Biochemist: A tyrosine on a helix, with a lysine and arginines nearby, marks this site on a BON domain-containing protein from Actinomycetes.

The target sequence is: MLDALPVTDIGKPYKLTLRADATRRAIAEALAPFNGVTVDAVIEDGTVVAIVTLMSEVDKTRVTATLSRYTVPFRLTFQGNS

The starting minibinder, 77 residues long, is: NPPPPPSSADEEAELERLKKLLDAIFDGLKDGKFKREDLDRYQDFLKTAKSPDVRELGEDLLGIILPLVEDYLAKQA

Here is the predicted structure of the unmutated complex.
Amino acid sequence: MLDALPVTDIGKPYKLTLRADATRRAIAEALAPFNGVTVDAVIEDGTVVAIVTLMSEVDKTRVTATLSRYTVPFRLTFQGNS
Amino acid sequence: NPPPPPSSADEEAELERLKKLLDAIFDGLKDGKFKREDLDRYQDFLKTAKSPDVRELGEDLLGIILPLVEDYLAKQA
Repeated sequence: MLDALPVTDIGKPYKLTLRADATRRAIAEALAPFNGVTVDAVIEDGTVVAIVTLMSEVDKTRVTATLSRYTVPFRLTFQGNS
Repeated sequence: NPPPPPSSADEEAELERLKKLLDAIFDGLKDGKFKREDLDRYQDFLKTAKSPDVRELGEDLLGIILPLVEDYLAKQA
């Protein structure tokens, strides 16, 4: 799929993928000062949500404060949570 | 080389351009080489994009990256 998109509703799946990728990269950049933070992005009901995995609850307050300036939906999880 | 489908090929090309402009911004923020021109090229593309869906997506993505850009520029002051 190097330079072609799916034909049916061609922009919709790619647009969500771009939005998810941009969300993941933006949050990862914002959280670059934190150690051991993993960022992913998922599509839930047509909306992109950042999934931020922390190694410890110690960083929870600082990560939340950092992300409060970005109007991006996010969910915090902790390593060891399934 | 058959001619590309008119509307899907145009939108596909615009989406690829949008992705490249996004990559340039994110790469610059990560490398510490971001310049206002990177943002200007992104915004100029939105003004000229023909697909309303591409423009809408690009504006939404701009809203996501603006806090990063503003923080980056504030740190350089």

How do they meet?

Structural biologist: Through the binder's first and third helices. Leucines and a phenylalanine lie against the target's helices around Leu18, Ala22 and Ala26, while acidic side chains pair with target Lys15, Arg19, Arg25 and Arg69. However believable, all these structures and binding effects are computed, not measured.

Biochemist: We compare each design with the best so far, the working design. What do binder mutations P6V, D53E and I65V do?

Structural biologist: Computed binding is about the same, so they are set aside. Glu53 keeps the aspartate's salt bridge to target Lys15, though not its packing. Positions 6 and 65 have no lasting target contact before or after, and the binder's Pro67 backbone gains a hydrogen bond to target Arg69.

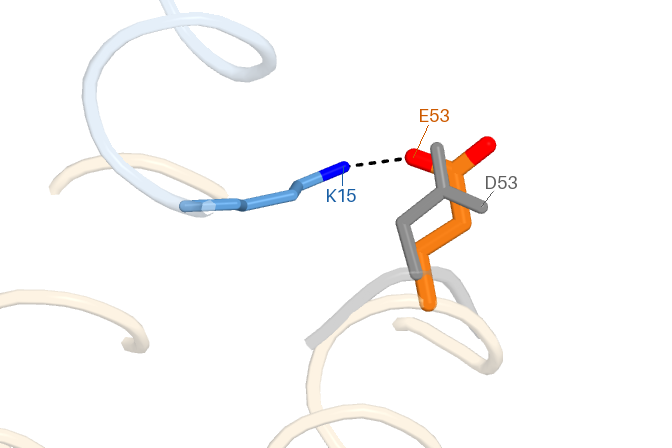
D53E beside target Lys15, with the old side chain gray, the new one orange and target residues blue. Dashes in these pictures mark polar contacts in a single prediction; only those that persist from model to model count as bonds in the text.

Biochemist: What about E16F, in the first helix?

Structural biologist: It ranks level with the working design and is not kept. The glutamate only grazes target Tyr14, whereas the phenylalanine rests against it. Two aromatic rings are reasonable partners, but this contact alone brings no clear gain.

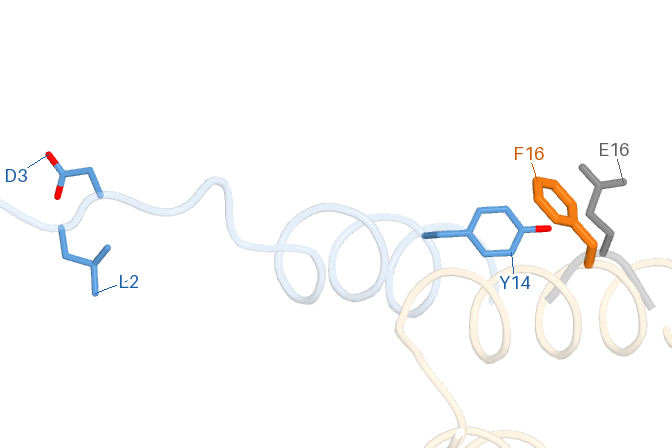
E16F with target Leu2, Asp3 and Tyr14.

Biochemist: And L22F, further along that helix?

Structural biologist: Predicted binding is essentially unchanged, and the leucine stays. Position 22 exchanges target Leu18 for Ala22, while binder Phe26 leaves target Ala22 and Ala26 and reaches Glu29. The larger ring seems merely to redistribute the packing.

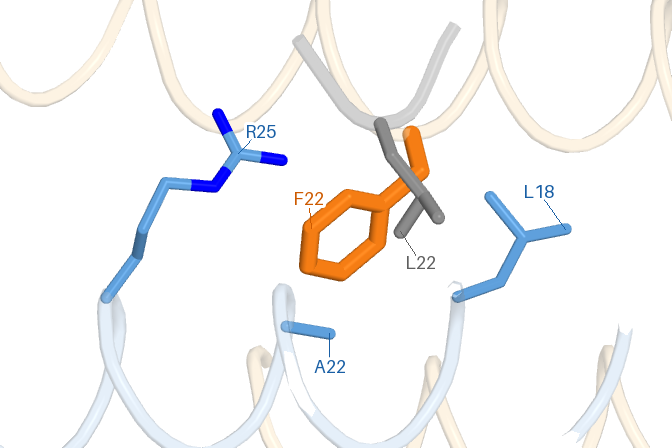
L22F with target Leu18, Ala22 and Arg25.

Biochemist: How does L68W fare in the third helix?

Structural biologist: It is a poorer predicted binder, so we drop it. Leu68 nestles among target Ala26, Glu29, Ala30 and Tyr70. Tryptophan loses Ala30 and Tyr70, although binder Pro67 now meets target Arg69. A broad, rigid ring probably fits this spot less well than a branched leucine.

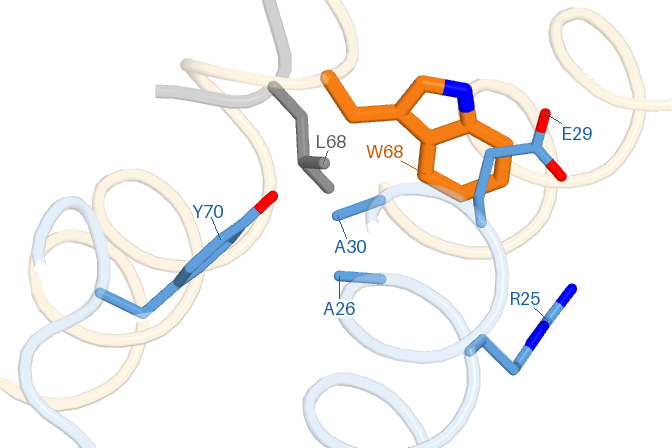
L68W with target Arg25, Ala26, Glu29, Ala30 and Tyr70.

Biochemist: Suppose we combine D27Y and L29K in the first helix?

Structural biologist: Computed binding goes down, and neither is retained. Asp27 forms a salt bridge with target Arg25, which the tyrosine hardly reaches. Lys29 replaces the leucine's packing against target Glu29 with a salt bridge, and nearby packing rearranges. The new charge pair may not repay those losses, but the two mutations cannot be judged separately.

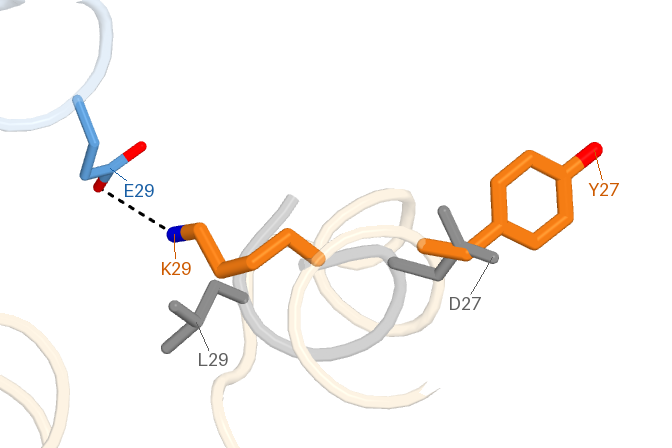
D27Y and L29K near target Glu29, with the old binder laid onto the new pose.

Biochemist: What happens with E11L, near the start of that helix?

Structural biologist: The score shows no real difference, so Glu11 remains. Its salt bridge with target Lys15 gives way to leucine packing against target Ile10 and Gly11. That looks like an even exchange of charge pairing for nonpolar contact.

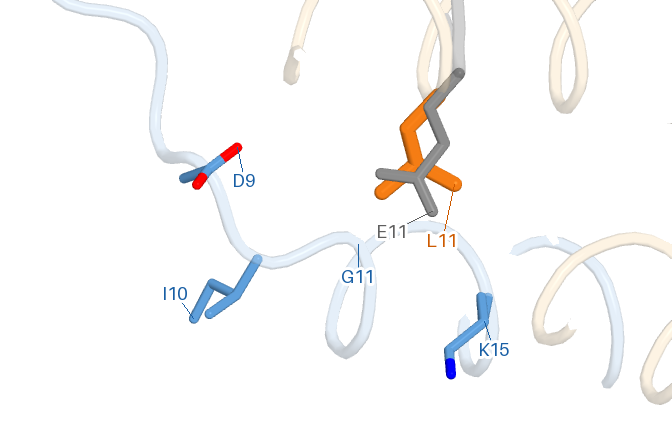
E11L with target Asp9, Ile10, Gly11 and Lys15.

Biochemist: And D27E, K30Q and L61M together?

Structural biologist: They rank about the same and are left behind. Glu27 fails to hold the aspartate's bridge to target Arg25, and position 30 only brushes target Glu29 either way. In the third helix, Met61 keeps the leucine's contacts with target Arg19 and Ala22 and adds Leu18. Extra packing may offset the missing bridge.

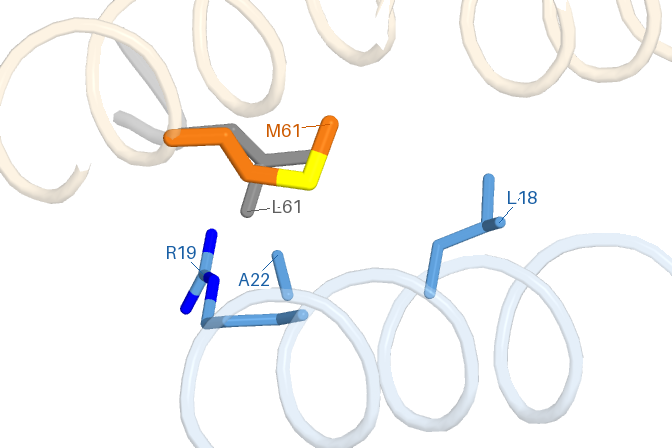
L61M with target Leu18, Arg19 and Ala22.

Biochemist: What does L61Y do by itself?

Structural biologist: It is predicted to diminish binding, so Leu61 stays. Tyrosine still lies against target Arg19 and Ala22 and even adds a hydrogen bond to the Arg19 backbone. The contacts therefore do not explain the decline. Perhaps a bulky ring with a polar tip is harder to accommodate than leucine or flexible methionine.

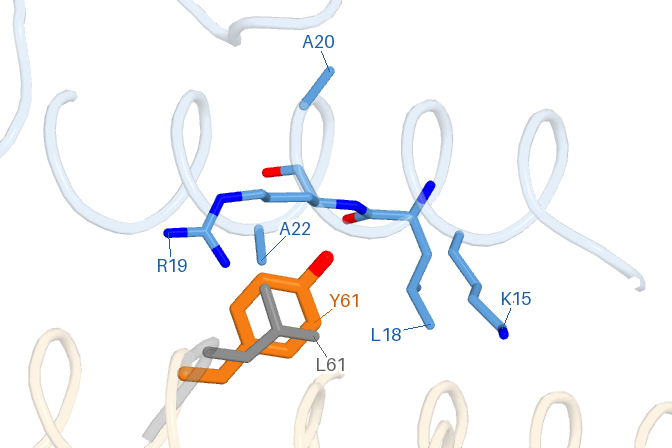
L61Y with target Lys15, Leu18, Arg19, Ala20 and Ala22.

Biochemist: How about K19M, D53Q and L57R?

Structural biologist: That design is inferior by the score and is discarded. Met19 touches target Leu18 as the lysine does, but Gln53 loses the aspartate's bridge to target Lys15. Arg57 keeps the leucine's contact with that lysine while losing target Arg19. The binder shifts, and its Glu11 also parts from target Lys15. Removing an acid and adding a base plausibly suits this positive patch poorly.

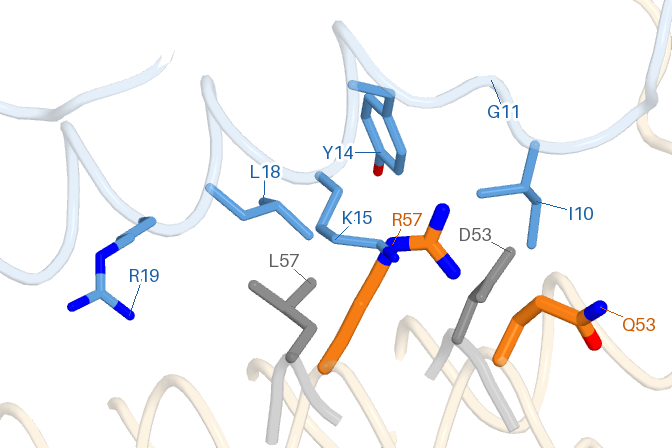
L57R and D53Q with target residues including Tyr14, Lys15, Leu18 and Arg19.

Biochemist: What if three leucines change, with L22V, L57K and L61I?

Structural biologist: The combination ranks worse, so all three leucines remain. The shorter Val22 loses target Leu18 and scarcely meets Ala22, while Ile61 preserves contact with target Arg19 and Ala22. Lys57 still lies along target Lys15 and Arg19, but brings its positive charge close to the arginine. Repulsion and thinner packing could both contribute.

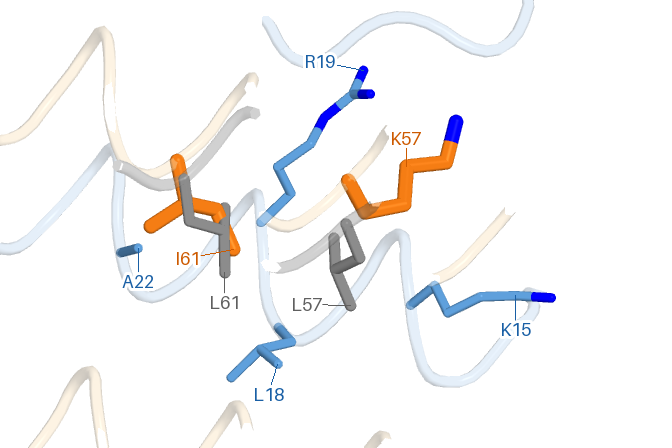
L57K and L61I with target Lys15, Leu18, Arg19 and Ala22.

Biochemist: And E11Q, E12M and L61N?

Structural biologist: They give a poorer predicted binder, and the working design stands. Gln11 gives up the glutamate's salt bridge to target Lys15. Met12 reaches target Tyr14, where Glu12 has no stable contact. Asn61 keeps target Ala22 but loses the leucine's packing on Arg19. Since E11L loses the same bridge without harm, I suspect the small, polar Asn61, though Gln11 also lacks the packing that Leu11 offers.

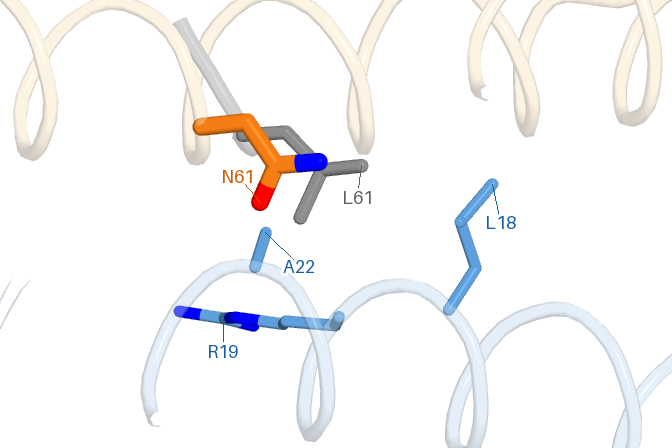
L61N with target Leu18, Arg19 and Ala22.

Biochemist: What comes of pairing E12M with E16F?

Structural biologist: Computed binding goes up, and this becomes the working design. Two glutamates with little or no target contact give way to nonpolar side chains that both settle against target Tyr14. The gain comes despite binder Lys19 approaching the like-charged target Arg25. E16F alone is neutral, so either methionine supplies the benefit or the two cooperate around the ring; without E12M alone, we cannot tell.

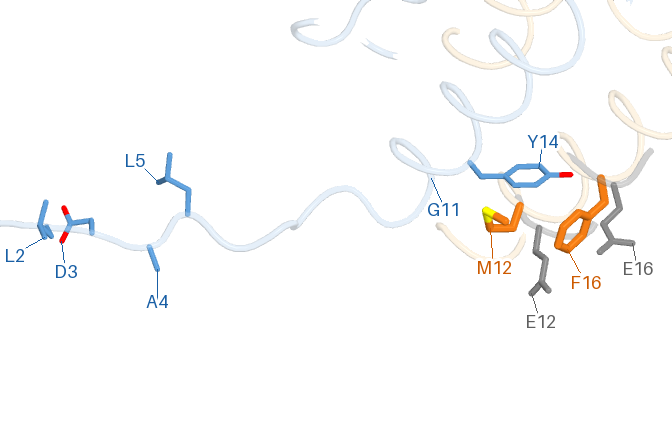
E12M and E16F with target residues including Leu2, Leu5, Gly11 and Tyr14.

Biochemist: With those in place, what does I65P do in the third helix?

Structural biologist: It is predicted to boost binding and is carried forward. Ile65 has no persistent target contact, and proline only skims target Ala26. Its neighbours rearrange: binder Leu61 trades target Ala22 for Leu18, binder Ile64 takes up that alanine, and binder Pro67 meets target Arg69. Binder Leu57 leaves target Leu18, and binder Lys19 is no longer close to target Arg25. Proline often bends or disrupts a helix, so it may help by reseating this one.

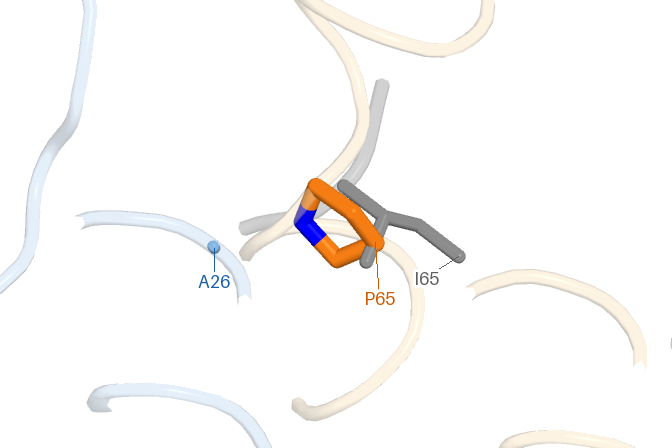
I65P with target Ala26.

Biochemist: How do L22F and D27N fare on that background?

Structural biologist: They rank worse and are not adopted. Phe22 rests on target Ala22, which the leucine now only grazes, and binder Asp60 gains packing on target Arg19. Asn27, however, turns the salt bridge with target Arg25 into a hydrogen bond. L22F is neutral in the starting design, so the lost charge is the likelier cause, although the background differs.

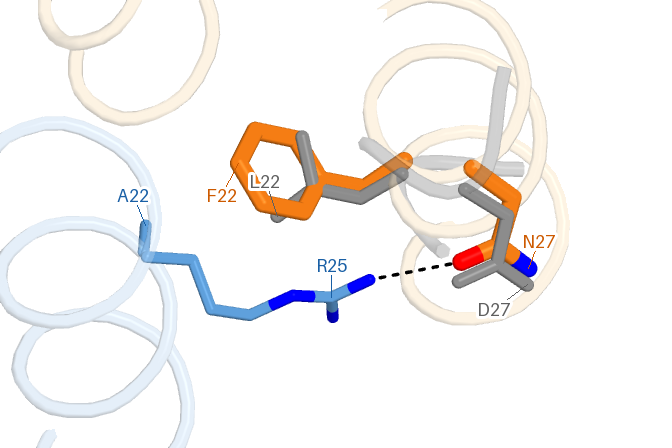
D27N and L22F with target Ala22 and Arg25.

Biochemist: What about D31A, L66A and A77Q?

Structural biologist: This design is superior by the score, and all three join the working design. They sit in the first helix, the third helix and the tail, respectively, and none engages the target steadily before or after. Elsewhere, binder Lys19 gains a salt bridge to target Asp21. The effect may be indirect, and the contacts do not show which mutation matters.

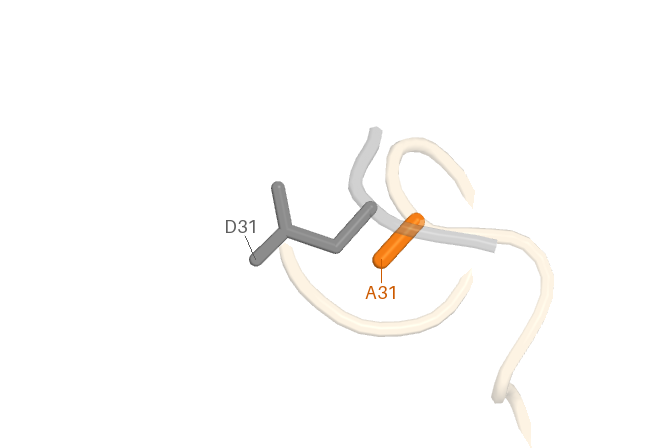
D31A, with no target residue close enough to be drawn.

Biochemist: And F16Y, L61D and P67D?

Structural biologist: Computed binding goes down sharply, so they are rejected. Tyr16 loses the phenylalanine's hold on target Tyr14, and Asp67 loses the proline's contacts with target Arg69 and Tyr70. Asp61 forms a salt bridge with target Arg19 in place of the leucine's packing on Leu18 and Arg19. The binder shifts, separating its Lys19 from target Asp21 and its Ile64 from target Ala22. A new charge pair apparently cannot replace packing lost across the site.

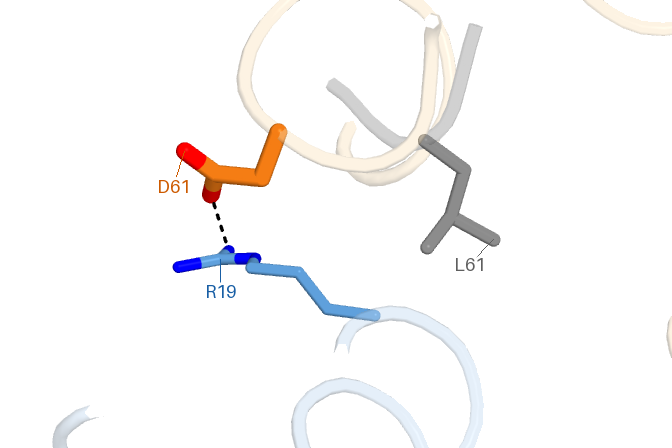
L61D near target Arg19, with the old binder laid onto the new pose.

Biochemist: Which design is best overall?

Structural biologist: The one carrying E12M, E16F, D31A, I65P, L66A and A77Q. It is a far better predicted binder than the start, and its interface is modelled with confidence.

Its sequence is: NPPPPPSSADEMAELFRLKKLLDAIFDGLKAGKFKREDLDRYQDFLKTAKSPDVRELGEDLLGIPAPLVEDYLAKQQ

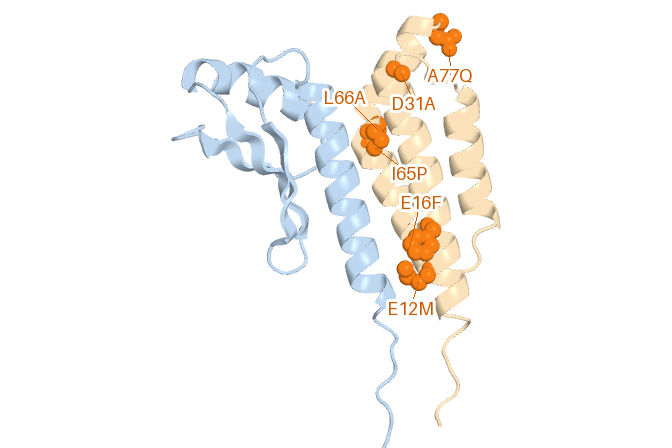
The whole final complex, with the target pale blue, the binder pale orange and side chains that differ from the start as orange spheres.

Biochemist: So what does this target want from a binder?

Structural biologist: The predictions favor a nonpolar strip bordered by acids. On the binder's first helix, Met12, Leu15 and Phe16 gather around target Tyr14, and Phe26 covers target Ala22, Arg25 and Ala26. On the third, medium-sized aliphatic side chains at 57, 61, 64 and 68 follow the target surface from Lys15 to Glu29 and Tyr70, with binder Pro67 against target Arg69 and Tyr70.

For charge, they favor binder acids at 53 for target Lys15, at 60 for Arg19, at 23 and 27 for Arg25, and at 71 for Arg69, although 23, 60 and 71 are never varied. Binder Lys19 can pair with target Asp21, and binder position 11 accepts glutamate or leucine. Positions with little direct contact, such as 65, also deserve attention.

They argue against tryptophan at 68 and tyrosine at 61. Less directly, since the evidence comes from combined mutations, they disfavor small polar residues at 61, positive charge at 57 and losing the acid at 27. Above all, they discourage giving up well-fitted packing just to add a salt bridge.